The target is a DUF1553 domain-containing protein from an unclassified Marseillevirus.

Target sequence: MSVEFGSFNELSRCLRSKATSELSSNVIRAVAAKFANAKITSDAEATERLKEAFRQVSYVRNTNNLSNAEQDIVAGSLFECSKTQ

Starting antibody Fv, numbered sequentially along each chain: VH: QVQLQQSGPGLVKPSQTLSLTCGISGDSVNTDFIGWNWLRQSPSRGLEWLGRTYYFDRWQNDYAVSMKSRITINPDTSRNQFSLQLNSVTPEDTAVYYCARPGKPFLPGVFLGLAVWGRGTLVTVSS VL: QSVLTQPPSASGTPGQRVTISCSGSSSNIGSSLVNWYQQVPGKPPKLLIYYNSNRASGVSDRFSGSKSGTSASLAISGLQSEDEADYYCEARDTKLDAWVFGGGTKLTVL

Predicted starting complex, target first:
Amino acid sequence: MSVEFGSFNELSRCLRSKATSELSSNVIRAVAAKFANAKITSDAEATERLKEAFRQVSYVRNTNNLSNAEQDIVAGSLFECSKTQ
Amino acid sequence: QVQLQQSGPGLVKPSQTLSLTCGISGDSVNTDFIGWNWLRQSPSRGLEWLGRTYYFDRWQNDYAVSMKSRITINPDTSRNQFSLQLNSVTPEDTAVYYCARPGKPFLPGVFLGLAVWGRGTLVTVSS
Amino acid sequence: QSVLTQPPSASGTPGQRVTISCSGSSSNIGSSLVNWYQQVPGKPPKLLIYYNSNRASGVSDRFSGSKSGTSASLAISGLQSEDEADYYCEARDTKLDAWVFGGGTKLTVL
């Protein structure tokens, strides 16, 4: 089983529509950058990409982590914007 | 597969601390991005999420705002369990307490819907 | 006291379609993170639907979830006597910074 994501622009639009006002554009872009065009076949790969995305957000914000609610919304929105193969 | 085994006293006196433990089999408490949750349920208050602990870069605590002043949820990696402490209890804290974990995500996430539940522990707060 | 509002009861006869509503706000259901649970008396809740419309493993396709704006709905088609249970919606609330539940709906199969 694998999970695929569209292009950066497609994924960014999808994440924005699912997360609406709960995530800033900088968060959406950071997450989309780590998952765009990806084909993910393992939990370990997905976990590492999510860690990289969260670290990129922290870098842009000059903080260590997203809030707990933001993490839940990112995870749920990514799931909703993925395609299962 | 993953199973959760709850333990702890069923009777607690007002003003004391409620302490419960949830043992984990078939998984490790320090698995990245897996939330280890406590909830409770009573006829008057219904089902309530109390909080969770999970590991991402460091141990994170995520407590319902209504509970933050009284609650502590701690992981114990050496015993592969996690605990609930609720301070200064009153009869309003009488409930069935549940530990729970999200389903195994295809995409990792702290919360995917709570798919694995302990059997529940009735805790009565009474003099 | 429930943050999310559900009707306290619902009923139907075998074979019918029943819907259970869940009303919230922009800070919770409006964020697209609605889960649904079934609870048979004496047992813990069982996950039915996660993230609005996805069925949990082993859940019949007679169960479906949807949301529109700040409201969500659980639909049960082909109602069966075993569907008699309590049903709860759940969402992440960004103002309360918590997972919040509806008050539950007791479904009776007549």

All structures and effects on binding described here come from computation, not experiment.

## Variant 1: CDR-L1

Light-chain G30->A/S31->R replaces a glycine that grazes target T20 and a serine resting against target E22. Predicted binding is essentially unchanged, so the starting antibody remains the working design. The arginine forms a salt bridge with E22, whose benefit may be offset by desolvation.

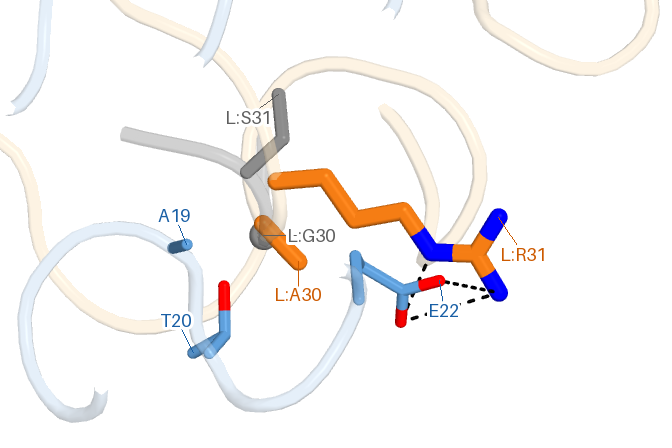
Light-chain G30->A/S31->R beside target A19, T20 and E22, with old side chains gray, new ones orange and target residues blue. Only one of the repeated predictions is pictured each time, with dashes for its possible hydrogen bonds; only those that persist from model to model count as bonds in the text.

## Variant 2: Both second loops

Heavy-chain F56->H/light-chain Y51->I alters rings that contact target K51 and F54, and G76 and F79, respectively. The variant is predicted to bind about as tightly and is set aside. Both replacements keep these contacts, which probably explains the tolerance.

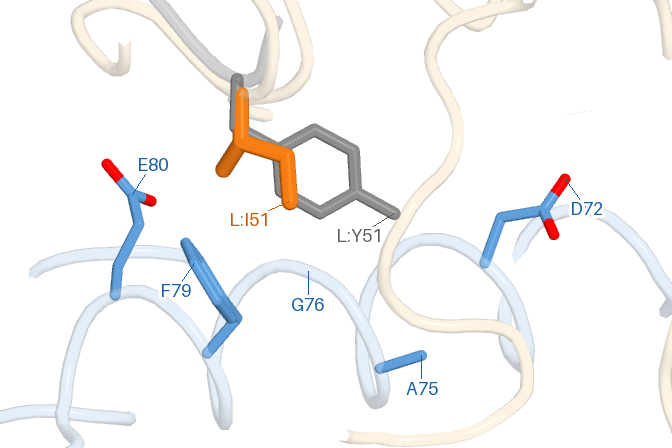
Light-chain Y51->I near target G76, F79 and E80.

## Variant 3: Two smaller side chains

In heavy-chain F106->V/light-chain Y50->N, the original phenylalanine covers target M1, S2 and V3, and the tyrosine meets target F79. The pair is predicted to bind more weakly. Valine reaches only V3 and asparagine makes no lasting contact, suggesting a loss of buried surface.

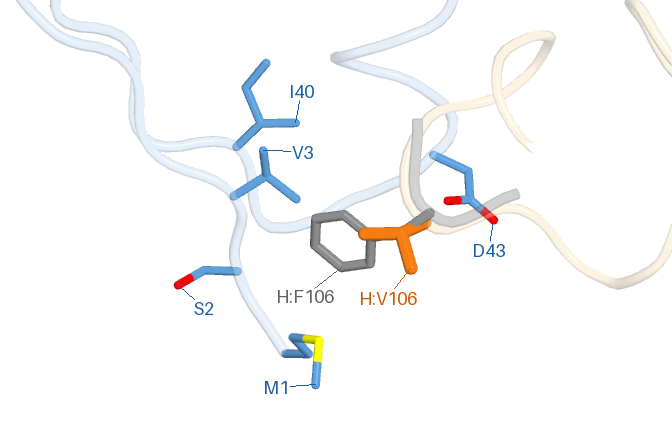
Heavy-chain F106->V near target M1, S2 and V3.

## Variant 4: CDR-H2 and CDR-H3

Heavy-chain F56->Y/P108->F changes the ring against target K51 and F54 and a proline against target A46. Predicted to bind more tightly, this becomes the working design. Tyrosine preserves the old contacts, while the new phenylalanine reaches target F35 and F79. Added aromatic packing is the likely reason, although neither substitution is tested alone.

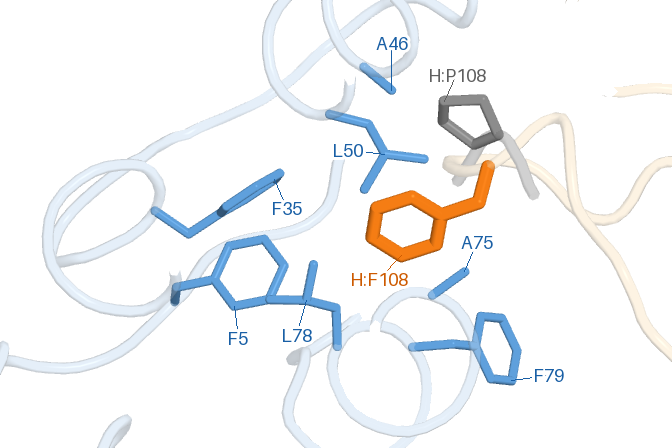
Heavy-chain P108->F among target F35, A46 and F79.

## Variant 5: CDR-L1 and CDR-L3

Light-chain S31->A/W99->F trims residues lying against target E22 and D72, respectively. Predicted affinity hardly moves, and the pair is not kept. Alanine still meets E22 and phenylalanine brushes D72, so neither the hydroxyl nor the larger ring appears essential.

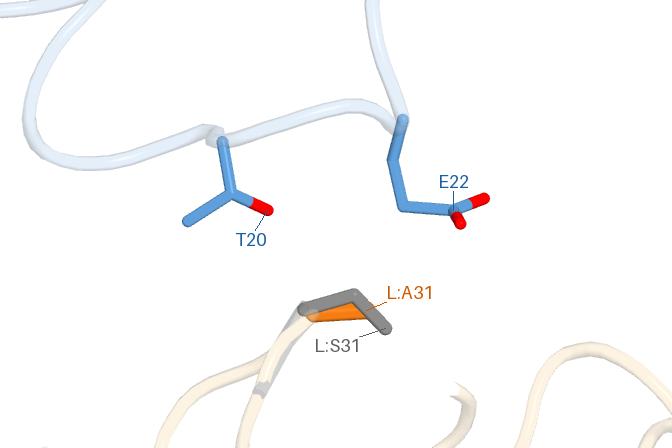
Light-chain S31->A beside target T20 and E22.

## Variant 6: Three hydrophobic replacements

Heavy-chain Q60->L/L112->F accompanies light-chain Y51->W. The glutamine hydrogen-bonds to target N68, the leucine touches target D72, and the tyrosine covers target G76, F79 and E80. This variant is predicted to bind far more weakly. Both heavy-chain positions disengage and tryptophan misses E80, losses that new polar contacts elsewhere apparently cannot repay.

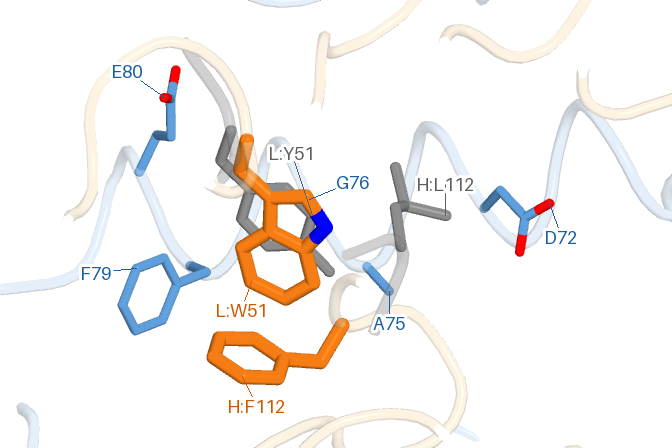
Light-chain Y51->W/heavy-chain L112->F near target D72, G76 and F79.

## Variant 7: Lysine and tryptophan

Heavy-chain Y54->K/L107->W replaces a tyrosine hydrogen-bonded to target N68 and Q71 and a leucine nestled among target V3, F5, I40 and A46. Weaker binding is predicted. Lysine keeps only the Q71 bond, and tryptophan only V3 and F5, perhaps because it is too bulky for the leucine's site.

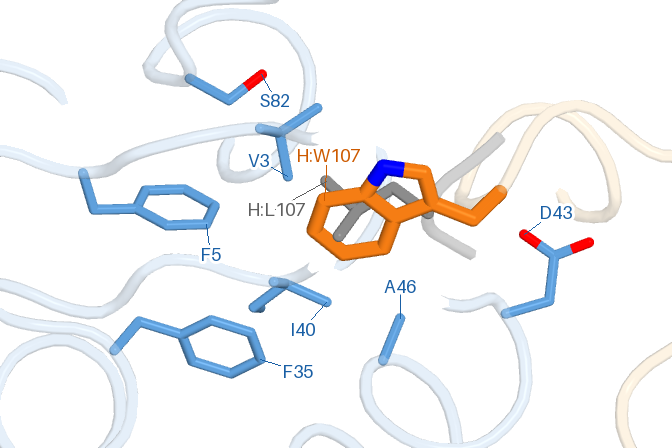
Heavy-chain L107->W among target V3, F5, I40 and A46.

## Variant 8: All three heavy-chain loops

Heavy-chain F33->Y/R52->A/F106->L affects, in order, packing against target T47, L50, K51 and F54, a salt bridge to target D72, and contacts around the target's N-terminus. The antibody is predicted to bind much more weakly. No reliable complex emerges, so contacts cannot explain the result, though alanine necessarily forfeits the salt bridge.

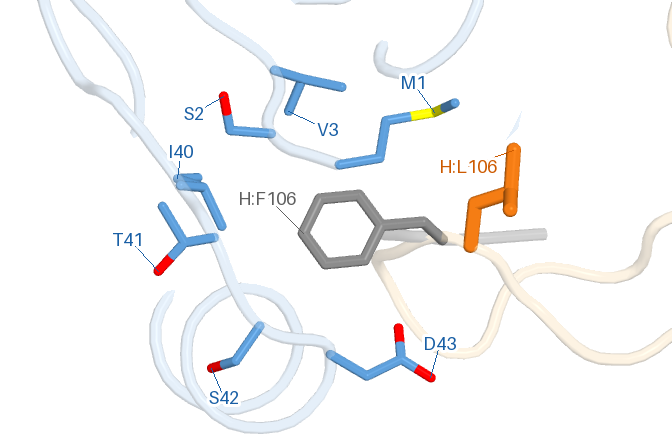
Heavy-chain F106->L near target M1, V3 and T41.

## Variant 9: CDR-H1 and CDR-L3

Heavy-chain F33->M/light-chain R92->K exchanges the ring spanning target T47, L50, K51 and F54, and an arginine that touches target A69 and pairs with D72. Predicted binding is far weaker. Methionine loses F54, whereas lysine keeps the salt bridge. Shape may therefore matter beyond hydrophobicity or charge at one or both positions.

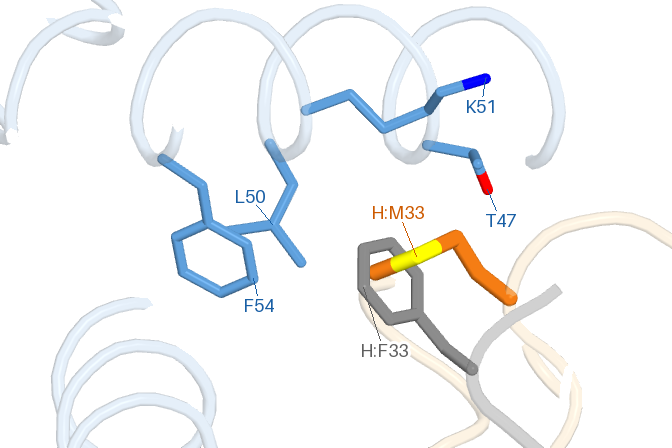
Heavy-chain F33->M against target T47, L50, K51 and F54.

## Variant 10: CDR-H2 charges and CDR-L2

Heavy-chain D57->R/R58->L changes two residues that skim target N65, while light-chain Y51->W enlarges the ring over target G76, F79 and E80. The combination is predicted to bind far more weakly. Its placement is too uncertain to interpret, although it shares the tryptophan with variant 6.

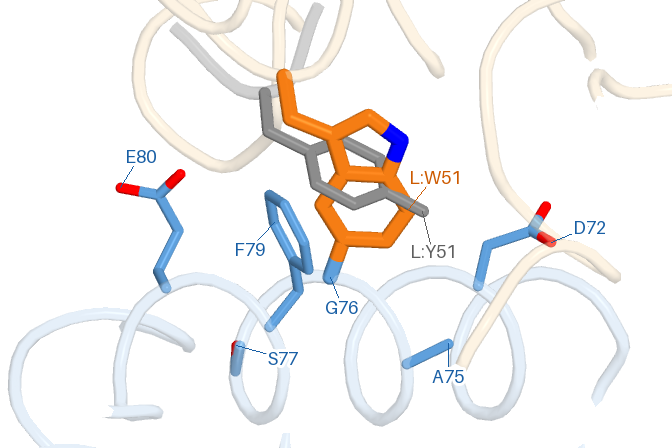
Light-chain Y51->W near target G76, F79 and E80.

## Variant 11: Two threonines

Heavy-chain Q60->T/F106->T shortens the glutamine bonded to target N68 and replaces the ring covering target M1, S2, V3, T41 and S42. Much weaker binding is predicted. The threonines only graze target N68 and D43, respectively. As in variant 3, a small branched residue seems unable to cover the N-terminal patch.

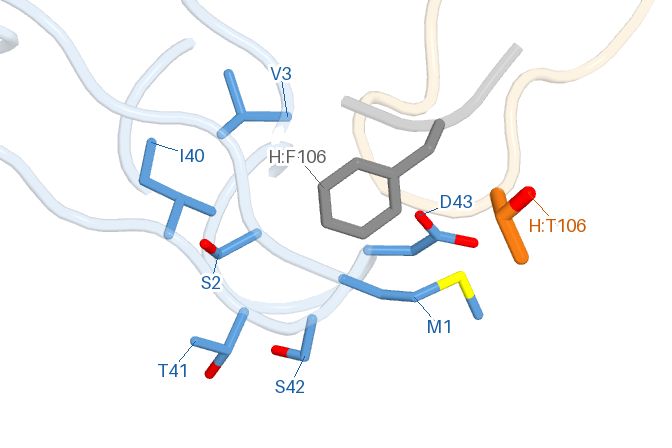
Heavy-chain F106->T near target M1, V3 and D43.

## Variant 12: Two tyrosines and an arginine

Heavy-chain Y54->A/R58->I is combined with light-chain Y51->N. The original heavy-chain residues bond to target N68 and Q71 and skim N65, respectively; the light-chain ring covers target G76, F79 and E80. The result is predicted to bind far more weakly. Removing two interface tyrosines is a plausible cause, but no dependable structure confirms it.

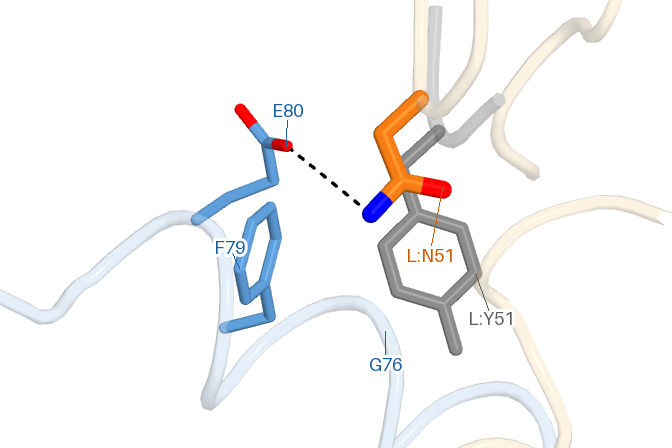
Light-chain Y51->N beside target G76, F79 and E80.

## Variant 13: Around target D72

Heavy-chain L112->S/light-chain W99->T replaces two residues that rest against target D72. This pair is predicted to bind more weakly. Neither small polar replacement holds a contact, suggesting that removing both bulky neighbors leaves the salt bridges to D72 less sheltered.

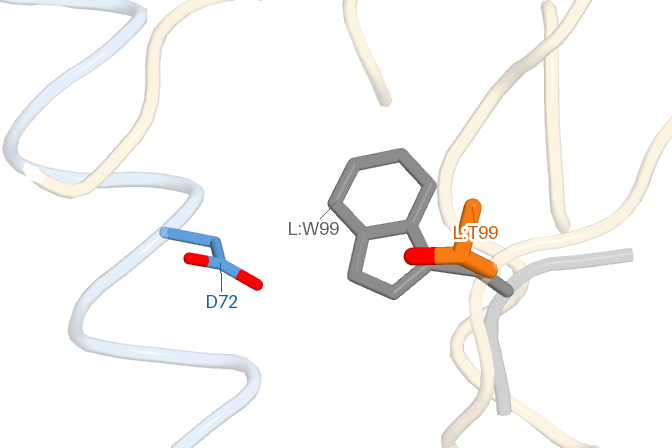
Light-chain W99->T beside target D72.

## Variant 14: Both third loops

Heavy-chain F108->Y/light-chain R92->D adds a hydroxyl to the ring contacting target F35 and F79 and reverses a charge paired with target D72. Binding is predicted to be far weaker, and the complex cannot be modelled reliably. Repulsion from D72 or burial of the hydroxyl could be responsible.

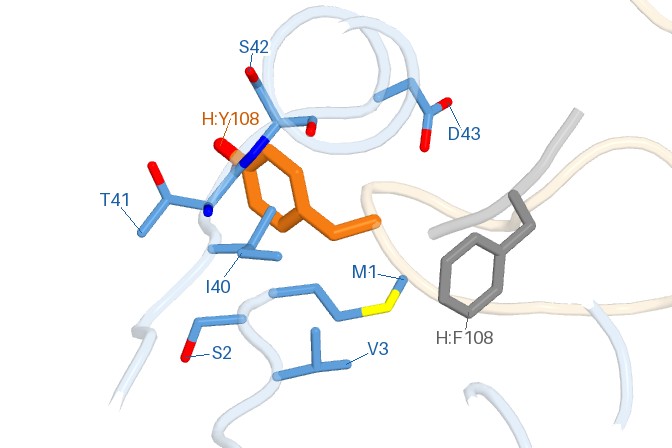
Heavy-chain F108->Y laid onto the earlier design's pose, with target M1, V3, I40 and D43 drawn.

## Variant 15: An arginine and two phenylalanines

Heavy-chain K104->R joins light-chain L33->F/W99->F. The lysine has no persistent partner, the leucine meets target G76, and the tryptophan meets target D72. The variant is predicted to bind more tightly and becomes the working design. Arginine only brushes target D43, and both phenylalanines only brush D72, while heavy-chain V110 gains target A75. These modest contacts do not readily explain the improvement.

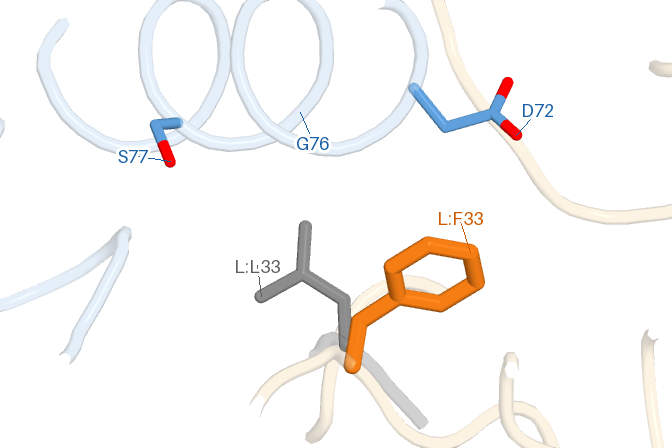
Light-chain L33->F near target D72, G76 and S77.

## Variant 16: Serine and alanine

Heavy-chain L112->S/light-chain S31->A revisits residues touching target D72 and E22, respectively. Tighter binding is predicted, and both substitutions are carried forward. Serine releases D72 and alanine keeps E22, while heavy-chain L107 gains target I40 and A46 and heavy-chain F108 gains target F35. CDR-H3 may thus settle better into the hydrophobic surface. Context probably matters, since variants 5 and 13 each contain one of these substitutions without improving.

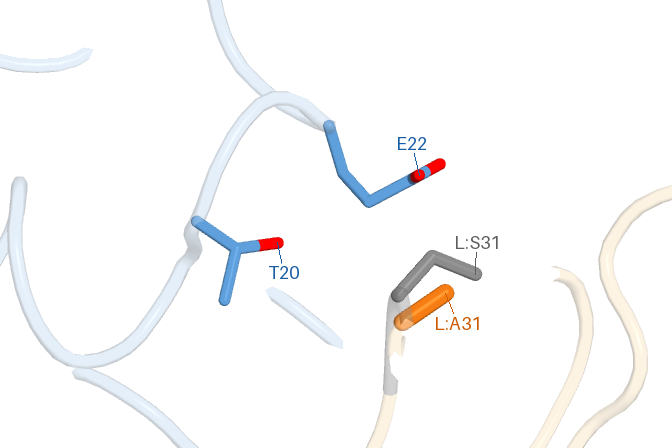
Light-chain S31->A near target T20 and E22.

## Variant 17: Leucine and proline

Light-chain F33->L/R92->P reverts the ring now lying on target G76 and E80 and replaces the arginine contacting target A69 and D72. Predicted to bind far more weakly, the variant is discarded. Leucine keeps G76 and proline keeps A69, but the E80 contact and D72 salt bridge disappear. The lost charge probably contributes, and proline may also distort the loop.

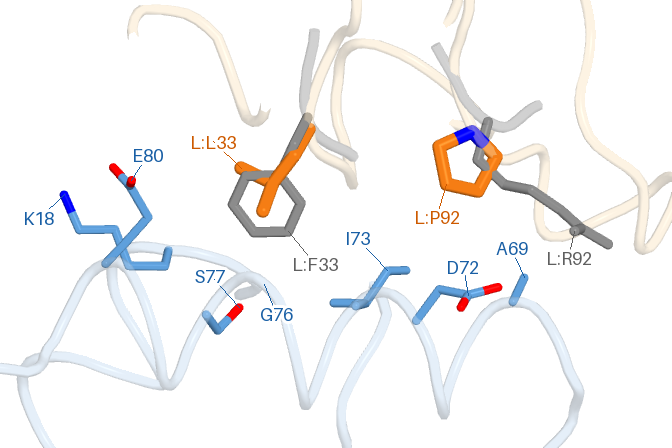
Light-chain F33->L/R92->P near target A69, D72, G76 and E80.

## The final design

Variant 16 is the best design and is predicted to bind far more tightly than the starting antibody, with a confidently modelled interface. It carries heavy-chain F56->Y/K104->R/P108->F/L112->S and light-chain S31->A/L33->F/W99->F.

Final sequence: VH: QVQLQQSGPGLVKPSQTLSLTCGISGDSVNTDFIGWNWLRQSPSRGLEWLGRTYYYDRWQNDYAVSMKSRITINPDTSRNQFSLQLNSVTPEDTAVYYCARPGRPFLFGVFSGLAVWGRGTLVTVSS VL: QSVLTQPPSASGTPGQRVTISCSGSSSNIGASFVNWYQQVPGKPPKLLIYYNSNRASGVSDRFSGSKSGTSASLAISGLQSEDEADYYCEARDTKLDAFVFGGGTKLTVL

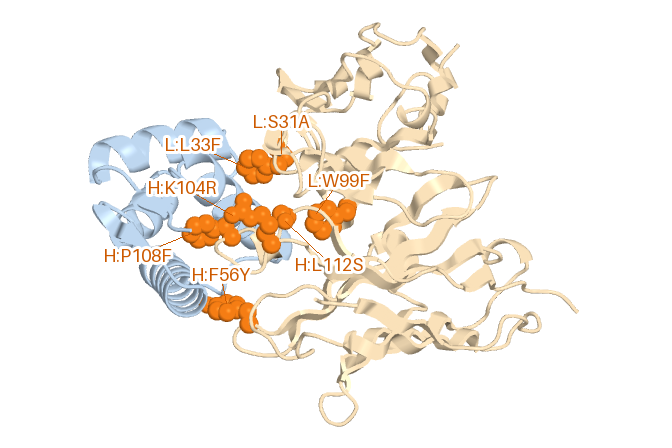
The final complex, with the target pale blue, the antibody pale orange and substituted side chains as orange spheres.

Because substitutions always come in groups, individual preferences remain inferences. The predictions favor a hydrophobic CDR-H3: heavy-chain F106 over the target's N-terminus, heavy-chain L107 against target V3, I40 and A46, and heavy-chain F108 among target F5, F35, L50, A75, L78 and F79. They also favor rings at heavy-chain positions 33 and 56 against target K51 and F54, and light-chain Y50 and Y51 against target F79, although isoleucine appears tolerated at the latter position.

The favored polar contacts are salt bridges from heavy-chain R52 and light-chain R92 to target D72, and hydrogen bonds from heavy-chain Y54 and Q60 around target N68 and Q71. The predictions argue against replacing these residues, shrinking heavy-chain F106, placing tryptophan at heavy-chain 107 or light-chain 51, or making both heavy-chain 112 and light-chain 99 small and polar.